# Editing a nanobody against aspartate racemase

The target is aspartate racemase from Liquorilactobacillus vini.

Target sequence: MKKLGLIGGMGPVSTIDYYQKLVVGFQQDHPQSCPPIVIDSLDVFELLKLEEQNDQAKLFRQLETSIENLTAAGAEYAALTANTPHMIFEELQAASPIPLVSILDPVGEAIKDHQQKKWHF

Starting nanobody, numbered sequentially: QVQLQESGGGLVQAGGSLRLSCAASGYFFSFLAVGWYRQAPGKEREFVAAISPLGRTNYADSVKGRFTISRDNAKNTVYLQMNSLKPEDTAVYYCAAKDPFSREYSYWGQGTQVTVSS

The predicted pose of the binder on its target:
């Protein structure tokens, strides 16, 4: 069973929701069992300050550091608990020592995210 | 995880004012971005205003200078002060919340009617 790393805290509500869905969904195929998960919980207020300052390099560096922490904790693949623009996801995957998966990207959103280079709300 | 309840709607004359409130239940209000949307009959729901956990605000062009969004985290409440109301502001107003880096608003109130008579 591969250990999943969650890049969380972007913010905490979606991280909790995603963790719940993972555990419940896993039990449907694996009764009386829980998936192995490690969560690196980032500070949403710090990320918001960086976004407000338009400091995309430091935002990206926060995500890279999170992947490094998850890898060191034994994660074999990782996912963001936030909507990640396509170009940012590709850059993170290129920098990551473990595979990244997209778990919040519903069908059709990859087309609209093609040209997006920044987070915003 | 989060439940939202709007209040403060009603009937008002053009040029008047109303203050809408969005009260949140649950533990995570201070982490959420909160927005107001409105929907007039036969029209699509449209963005009105939003406020981030750090207090940064965003407004639709049609309401800039007339509407003010604010938050009181101690009371788990977001306010929309609506001044200089026009008949075209008539709509059901919805409060919505999301994590700031989520794409979609996941939590919605039931709405409050605002009617501006000419």
């Amino acid at each position: 069973m591969k250990k999943l790393g969650l890049i969380g805290g972007m913010g905490p509500v979606s991280t909790i929701d995603y963790y719940q869905k993972l555990v419940v969904g896993f039990q449907q195929d694996h009764p009386q069992s829980c998936p192995p998960i490690v969560i690196d919980s980032l500070d949403v207020f710090e990320l918001l300050k960086l976004e407000e300052q338009n400091d995309q390099a430091k935002l990206f560096r926060q995500l890279e550091t999170s992947i490094e922490n998850l890898t060191a904790a034994g994660a074999e693949y990782a996912a963001l608990t936030a909507n990640t623009p396509h170009m940012i996801f590709e850059e993170l995957q290129a920098a990551s020592p473990i595979p990244l998966v997209s778990i919040l990207d519903p069908v059709g959103e990859a087309i609209k995210d093609h040209q997006q280079k920044k987070w915003h709300f | 995880q989060v439940q939202l309840q709007e209040s403060g709607g009603g009937l008002v004359q053009a040029g008047g004012s109303l203050r809408l409130s969005c009260a949140a239940s649950g533990y995570f209000f201070s982490f959420l971005a909160v927005g107001w949307y409105r929907q007039a009959p036969g029209k699509e729901r449209e963005f009105v205003a939003a406020i981030s956990p750090l207090g940064r605000t965003n407004y639709a062009d049609s309401v800039k200078g007339r509407f003010t969004i604010s938050r009181d985290n101690a009371k788990n409440t977001v306010y929309l002060q609506m001044n200089s109301l026009k008949p075209e502001d008539t709509a059901v107003y919805y409060c919505a919340a999301k994590d700031p880096f989520s794409r979609e608003y996941s939590y919605w109130g039931q709405g409050t009617q605002v009617t501006v008579s000419s």

All structures and binding changes here are computed predictions, not measurements.

## Mutant 1: Pro53Phe/Pro100Phe/Arg103His

Predicted affinity with Pro53Phe/Pro100Phe/Arg103His falls far below the starting design, our current lead. Both prolines originally rest against target Leu48, while Arg103 pairs with target Glu109. Bulkier rings may crowd the site or reshape the loops, but the mutant cannot be placed reliably enough to tell.

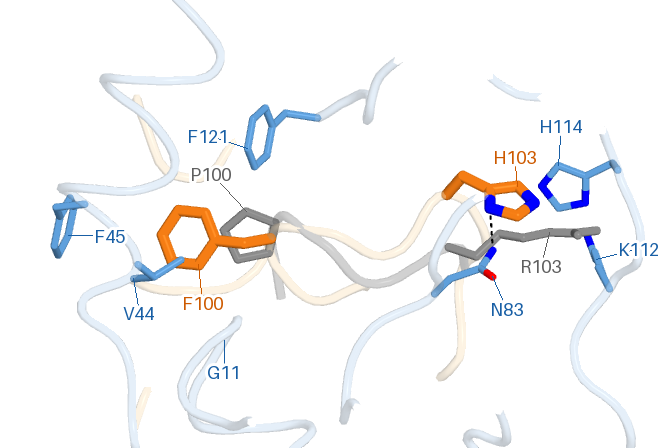
Arg103His and Pro100Phe (old side chains gray, new orange), with target residues including Val44, Phe45 and Asn83 in blue. These views use one predicted model apiece and draw its polar contacts as dashes; only those that persist from model to model count as bonds in the text.

## Mutant 2: Arg56Ser/Arg103Trp

The complex bearing Arg56Ser/Arg103Trp is predicted to be about as tight as the current lead's, so neither edit stays. Salt bridges to target Glu51 and Glu109 disappear. In exchange, Ser56 hydrogen-bonds to target Glu52 and Trp103 lies against target Asn83 and Leu104, so gains and losses may cancel.

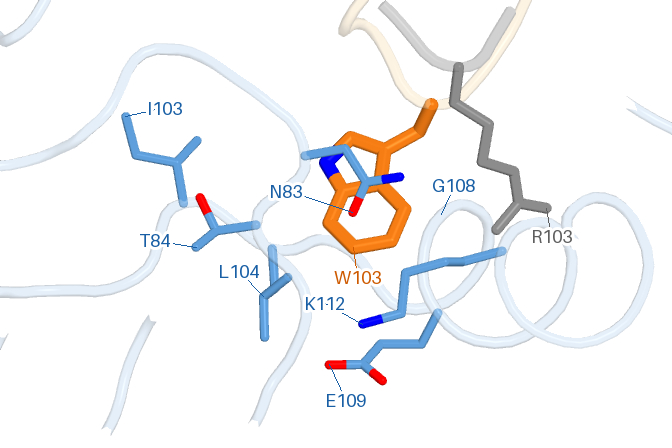
Arg103Trp with target Asn83, Leu104 and Glu109.

## Mutant 3: Pro100Trp/Phe101Leu/Ser102Gln

Under Pro100Trp/Phe101Leu/Ser102Gln, modelled affinity moves sharply downward. In the current lead's CDR3, Pro100 and Phe101 share target Val44 and Leu48, and Phe101 also reaches target Met10, Leu47 and Trp119. The edits plausibly spoil this hydrophobic fit, though no dependable pose emerges.

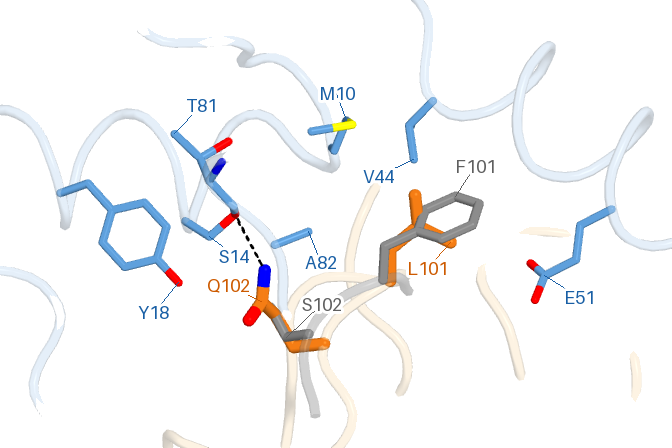
Phe101Leu and Ser102Gln with target Met10, Ser14 and Val44.

## Mutant 4: Leu54Tyr/Phe101Met

Predicted binding under Leu54Tyr/Phe101Met is severely impaired. Met101 keeps some hydrophobic contacts but loses target Val44, Trp119 and the backbone hydrogen bond with Asn83. In CDR2, Tyr54 gives up target Lys49. The whole binder also shifts, and neither edit can be blamed alone.

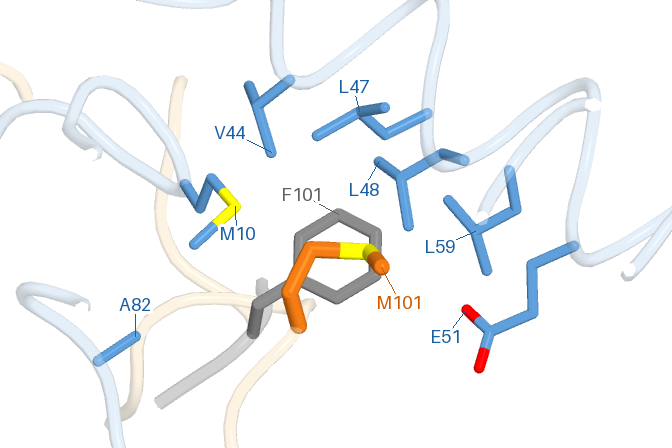
Phe101Met with target Met10, Val44, Leu47 and Leu48.

## Mutant 5: Leu54Phe/Arg56Phe/Asp99Trp

With Leu54Phe/Arg56Phe/Asp99Trp, the binder is expected to underperform the current lead badly. Asp99 normally hydrogen-bonds to the backbone of target Gly11, Val13 and Ser14, around a helix start where a carboxylate suits the exposed amides. Tryptophan cannot mimic that, a plausible explanation in the absence of a trustworthy mutant pose.

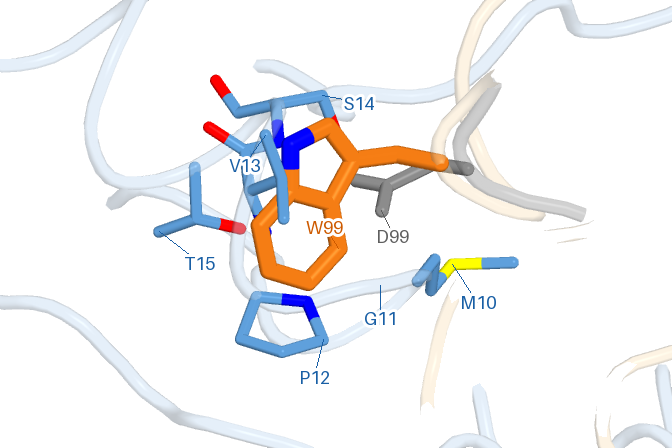
Asp99Trp laid onto the earlier design's pose, with target Gly11, Val13 and Ser14.

## Mutant 6: Ser52Asn/Lys98Arg/Ser102His

Predicted affinity improves with Ser52Asn/Lys98Arg/Ser102His, making this the current lead. Ser102 only grazes the target, whereas His102 hydrogen-bonds to target Ser14 and the Thr81 backbone and contacts Ala82. Asn52 and Arg98 hardly engage, so histidine is the likeliest contributor, though it is not tested alone. The gain comes despite losing the salt bridges to target Glu51 and Glu109.

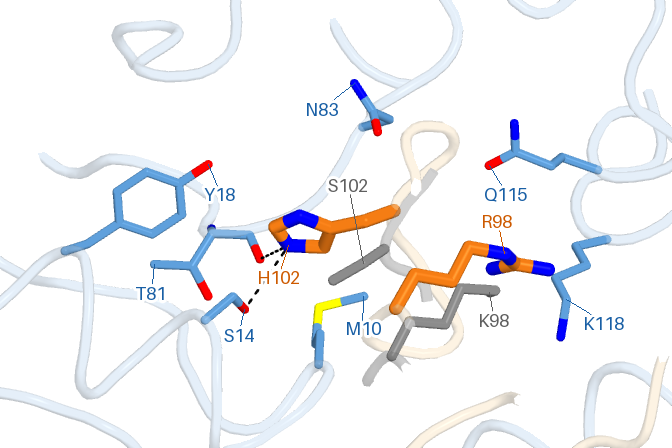
Ser102His and Lys98Arg with target Ser14, Thr81 and Gln115.

## Mutant 7: Phe28Ser/Asp99Lys/Phe101Leu

The modelled complex bearing Phe28Ser/Asp99Lys/Phe101Leu is far looser than the current lead's. Its geometry is uncertain, but the edits remove the CDR1 ring covering target Val13 and Ile16, reverse the charge facing the helix start, and shrink Phe101. Any of these could hurt.

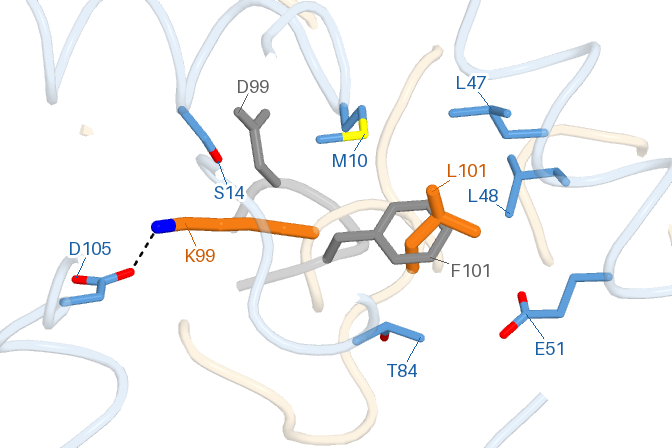
Phe101Leu and Asp99Lys with target Met10, Ser14 and Leu47.

## Mutant 8: Leu54Arg/Tyr105Phe

Under Leu54Arg/Tyr105Phe, computed affinity hardly moves, and the current lead stands. Arg54 preserves leucine's contacts with target Leu48 and Lys49 and adds a salt bridge to Glu52, perhaps offset by the cost of desolvating the charges. Binder position 105 contributes little contact with either ring.

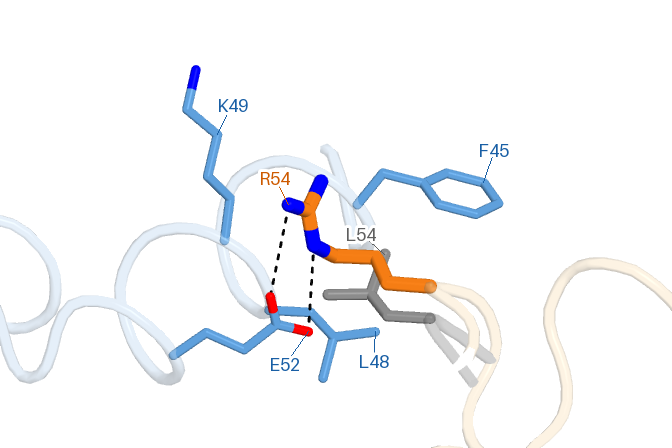
Leu54Arg with target Leu48, Lys49 and Glu52.

## Mutant 9: Ala33Val/Arg103Trp

Predicted binding under Ala33Val/Arg103Trp is improved, and both edits join the current lead. Trp103 keeps arginine's backbone hydrogen bond to target Asn83 and spreads onto Thr84, Pro85 and Gln116. Val33, like alanine, makes no stable contact.

Why might mutant 2 differ? There, tryptophan settles differently, accompanies Arg56Ser and costs a salt bridge to target Glu109 that is already absent here. An indirect effect of Val33 is also possible.

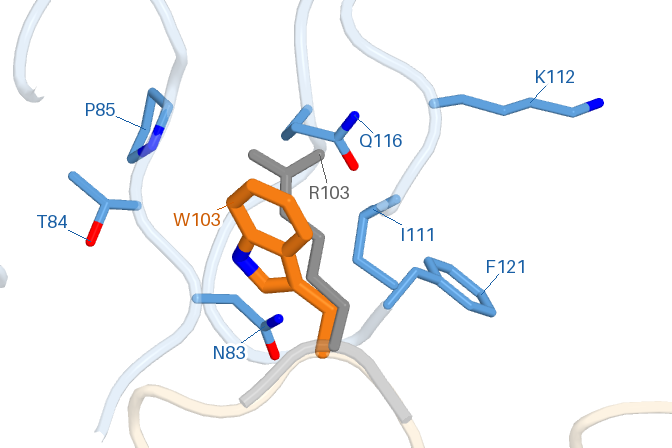
Arg103Trp with target Asn83, Thr84, Pro85 and Gln116.

## Mutant 10: Ser30Val/Phe31Tyr/His102Arg

With Ser30Val/Phe31Tyr/His102Arg, the binder is expected to outbind the current lead, and replaces it. His102 by now contacts only target Ser14, while the longer arginine also reaches Ala82 and hydrogen-bonds to Asn83. The edited CDR1 positions keep their partners, and binder Val33 now meets target Phe121. The contacts point toward Arg102 without isolating it.

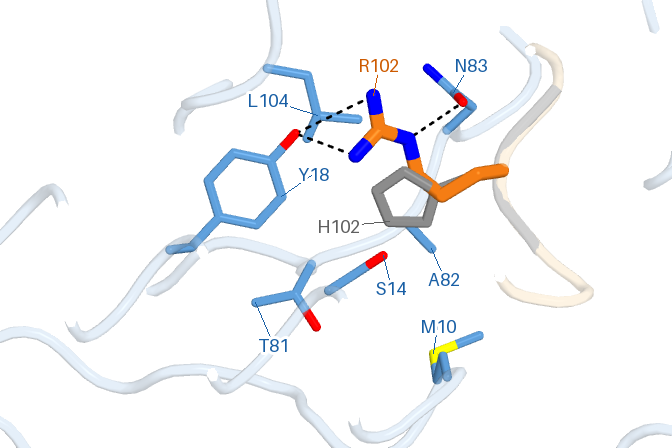
His102Arg with target Ser14, Ala82 and Asn83.

## Mutant 11: Tyr31Phe/Asp99Ile

Predicted affinity with Tyr31Phe/Asp99Ile declines steeply from the current lead. Either ring at binder position 31 touches target Pro12 and Phe45. Ile99 stays against target Val13 and Ser14 but loses all of aspartate's hydrogen bonds, which probably explains the drop.

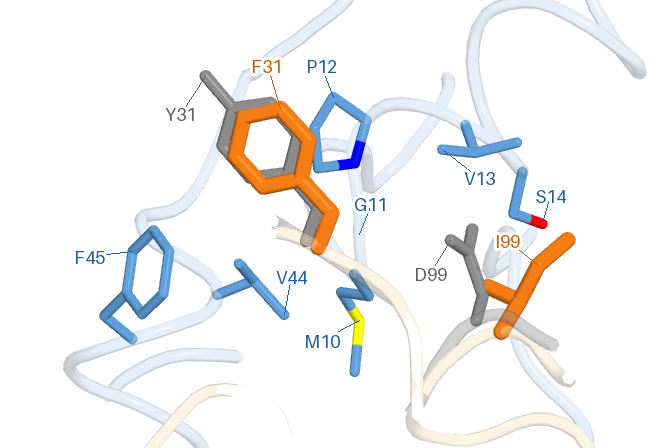
Asp99Ile and Tyr31Phe with target Pro12, Val13, Ser14 and Phe45.

## Mutant 12: Asp99Asn/Trp103Leu

The complex bearing Asp99Asn/Trp103Leu is predicted to be looser than the current lead's. Asn99 has aspartate's shape without its charge, and keeps only the hydrogen bond to the target's Ser14 backbone. Leu103 holds target Asn83 but loses tryptophan's wider footprint, which now includes Lys112 and Asp113. Both losses may matter.

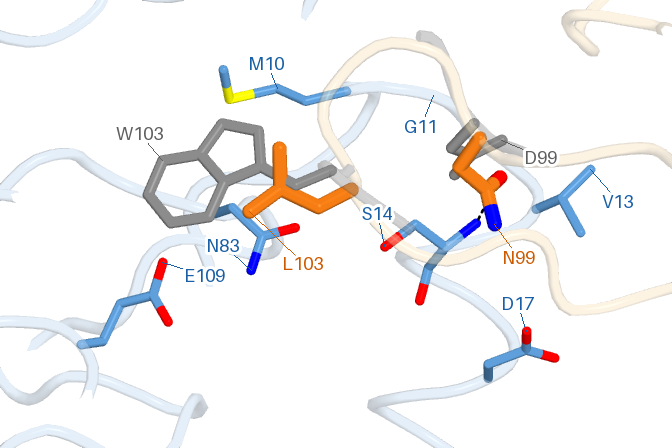
Trp103Leu and Asp99Asn with target Val13, Ser14 and Asn83.

## Mutant 13: Pro100Ala/Trp103Pro

Under Pro100Ala/Trp103Pro, modelled affinity moves below the current lead's. Ala100 loses target Val44. Pro103, lacking both a broad ring and a backbone NH, touches only target Asn83 and no longer hydrogen-bonds to it. The binder shifts and its Arg102 also loses a hydrogen bond, suggesting a disturbed CDR3.

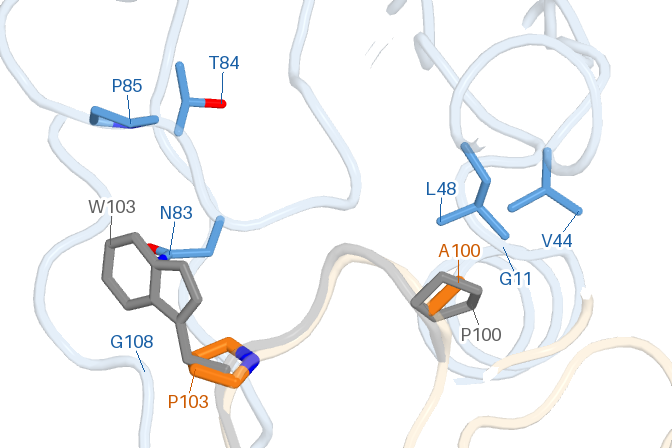
Trp103Pro and Pro100Ala with target Val44, Leu48 and Asn83.

## Mutant 14: Phe101Leu/Tyr107Glu

Predicted binding under Phe101Leu/Tyr107Glu is impaired. Leu101 retains target Met10 and the Asn83 backbone bond but trades Val44, Leu47, Leu48 and Trp119 for Ala82 and Phe121. Glu107 loses tyrosine's contact with target Val13 and its hydrogen bond to Asp17, whose like charge may repel it.

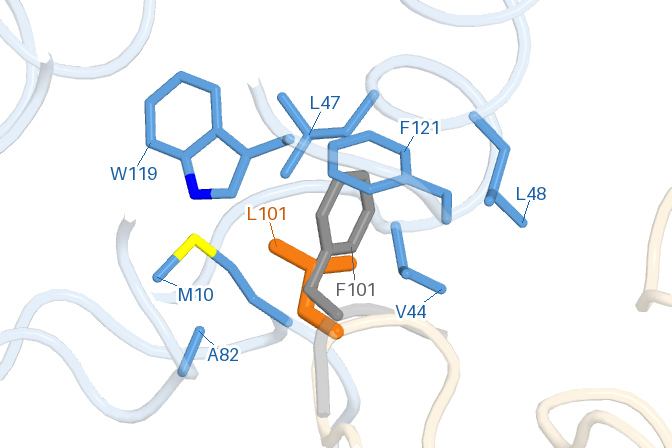
Phe101Leu with target Met10, Leu47, Trp119 and Phe121.

## Mutant 15: Asn52Ala/Asp99Gln/Tyr107Arg

With Asn52Ala/Asp99Gln/Tyr107Arg, the binder is expected to trail the current lead by a wide margin. Gln99 reproduces none of aspartate's hydrogen bonds, suggesting that polarity alone is insufficient. Ala52 also lets go of target Phe121, and Arg107 of target Val13 and Asp17, so the cost may be shared.

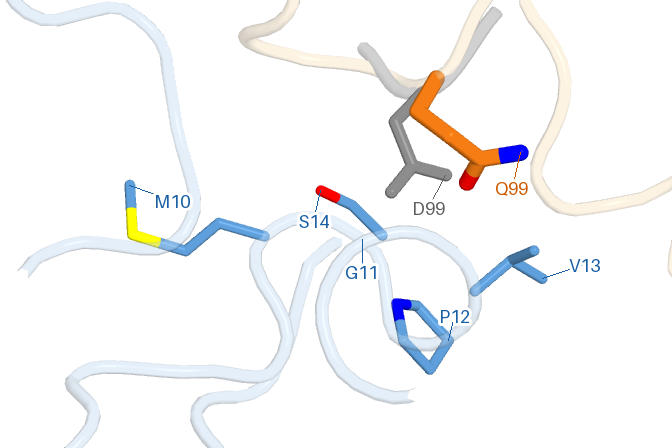
Asp99Gln with target Gly11, Val13 and Ser14.

## Mutant 16: Leu54Ser/Phe101Arg/Trp103Tyr

Predicted affinity with Leu54Ser/Phe101Arg/Trp103Tyr drops far below the current lead. Arg101 brings charge into hydrophobic surroundings and loses target Val44, Leu47 and Leu48. Ser54 swaps leucine's packing for a hydrogen bond to target Glu52, and Tyr103 covers less than tryptophan. The new polar contacts seem unable to repay the lost packing.

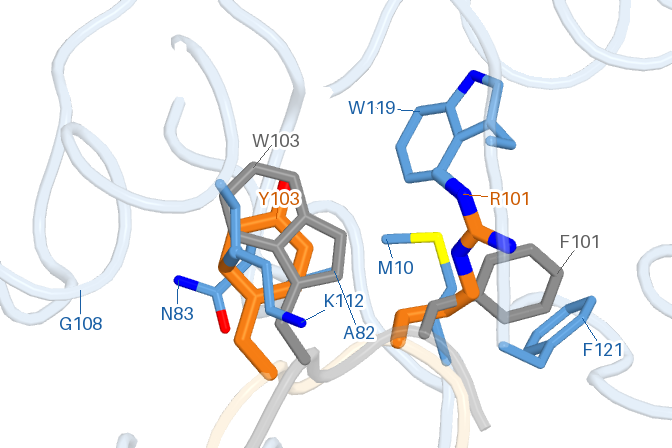
Phe101Arg and Trp103Tyr with target Met10, Asn83 and Trp119.

## The resulting nanobody

Mutant 10 is the overall best, with far better predicted binding than the start and a confidently modelled interface. It carries Ser30Val/Phe31Tyr/Ala33Val/Ser52Asn/Lys98Arg/Ser102Arg/Arg103Trp.

Final sequence: QVQLQESGGGLVQAGGSLRLSCAASGYFFVYLVVGWYRQAPGKEREFVAAINPLGRTNYADSVKGRFTISRDNAKNTVYLQMNSLKPEDTAVYYCAARDPFRWEYSYWGQGTQVTVSS

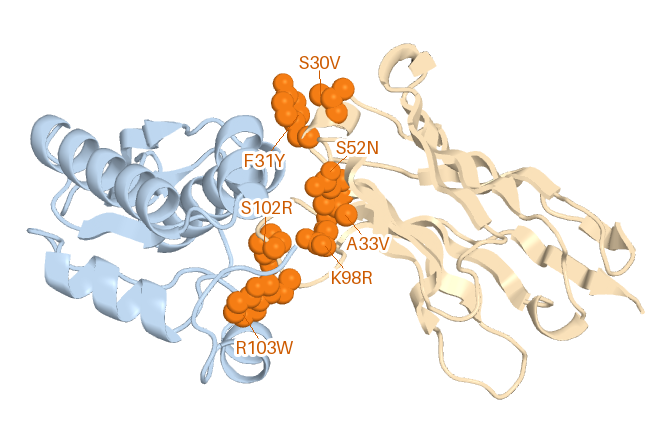
The final complex, with the target pale blue, the binder pale orange and side chains changed from the start as orange spheres.

## What this target wants

The predictions favor a CDR3 anchored by Asp99, bonding to the target's helix start around Gly11 to Ser14, and by Pro100 and Phe101 against the hydrophobic patch around target Val44 and Leu48. Gains accompany a larger hydrogen-bonding residue at binder position 102, with arginine in the best design, and, depending on context, tryptophan at 103 across target Asn83 to Pro85.

Around that core, the favored design keeps aromatics at binder positions 28, 31 and 107, proline at 53 and leucine at 54, where arginine also seems tolerated. Peripheral salt bridges appear dispensable.

Above all, the predictions argue against replacing Asp99 or Phe101, even conservatively, or shrinking Trp103 once it is established. Every such mutant fares worse, although each also carries other edits, so these single-position lessons remain inferences.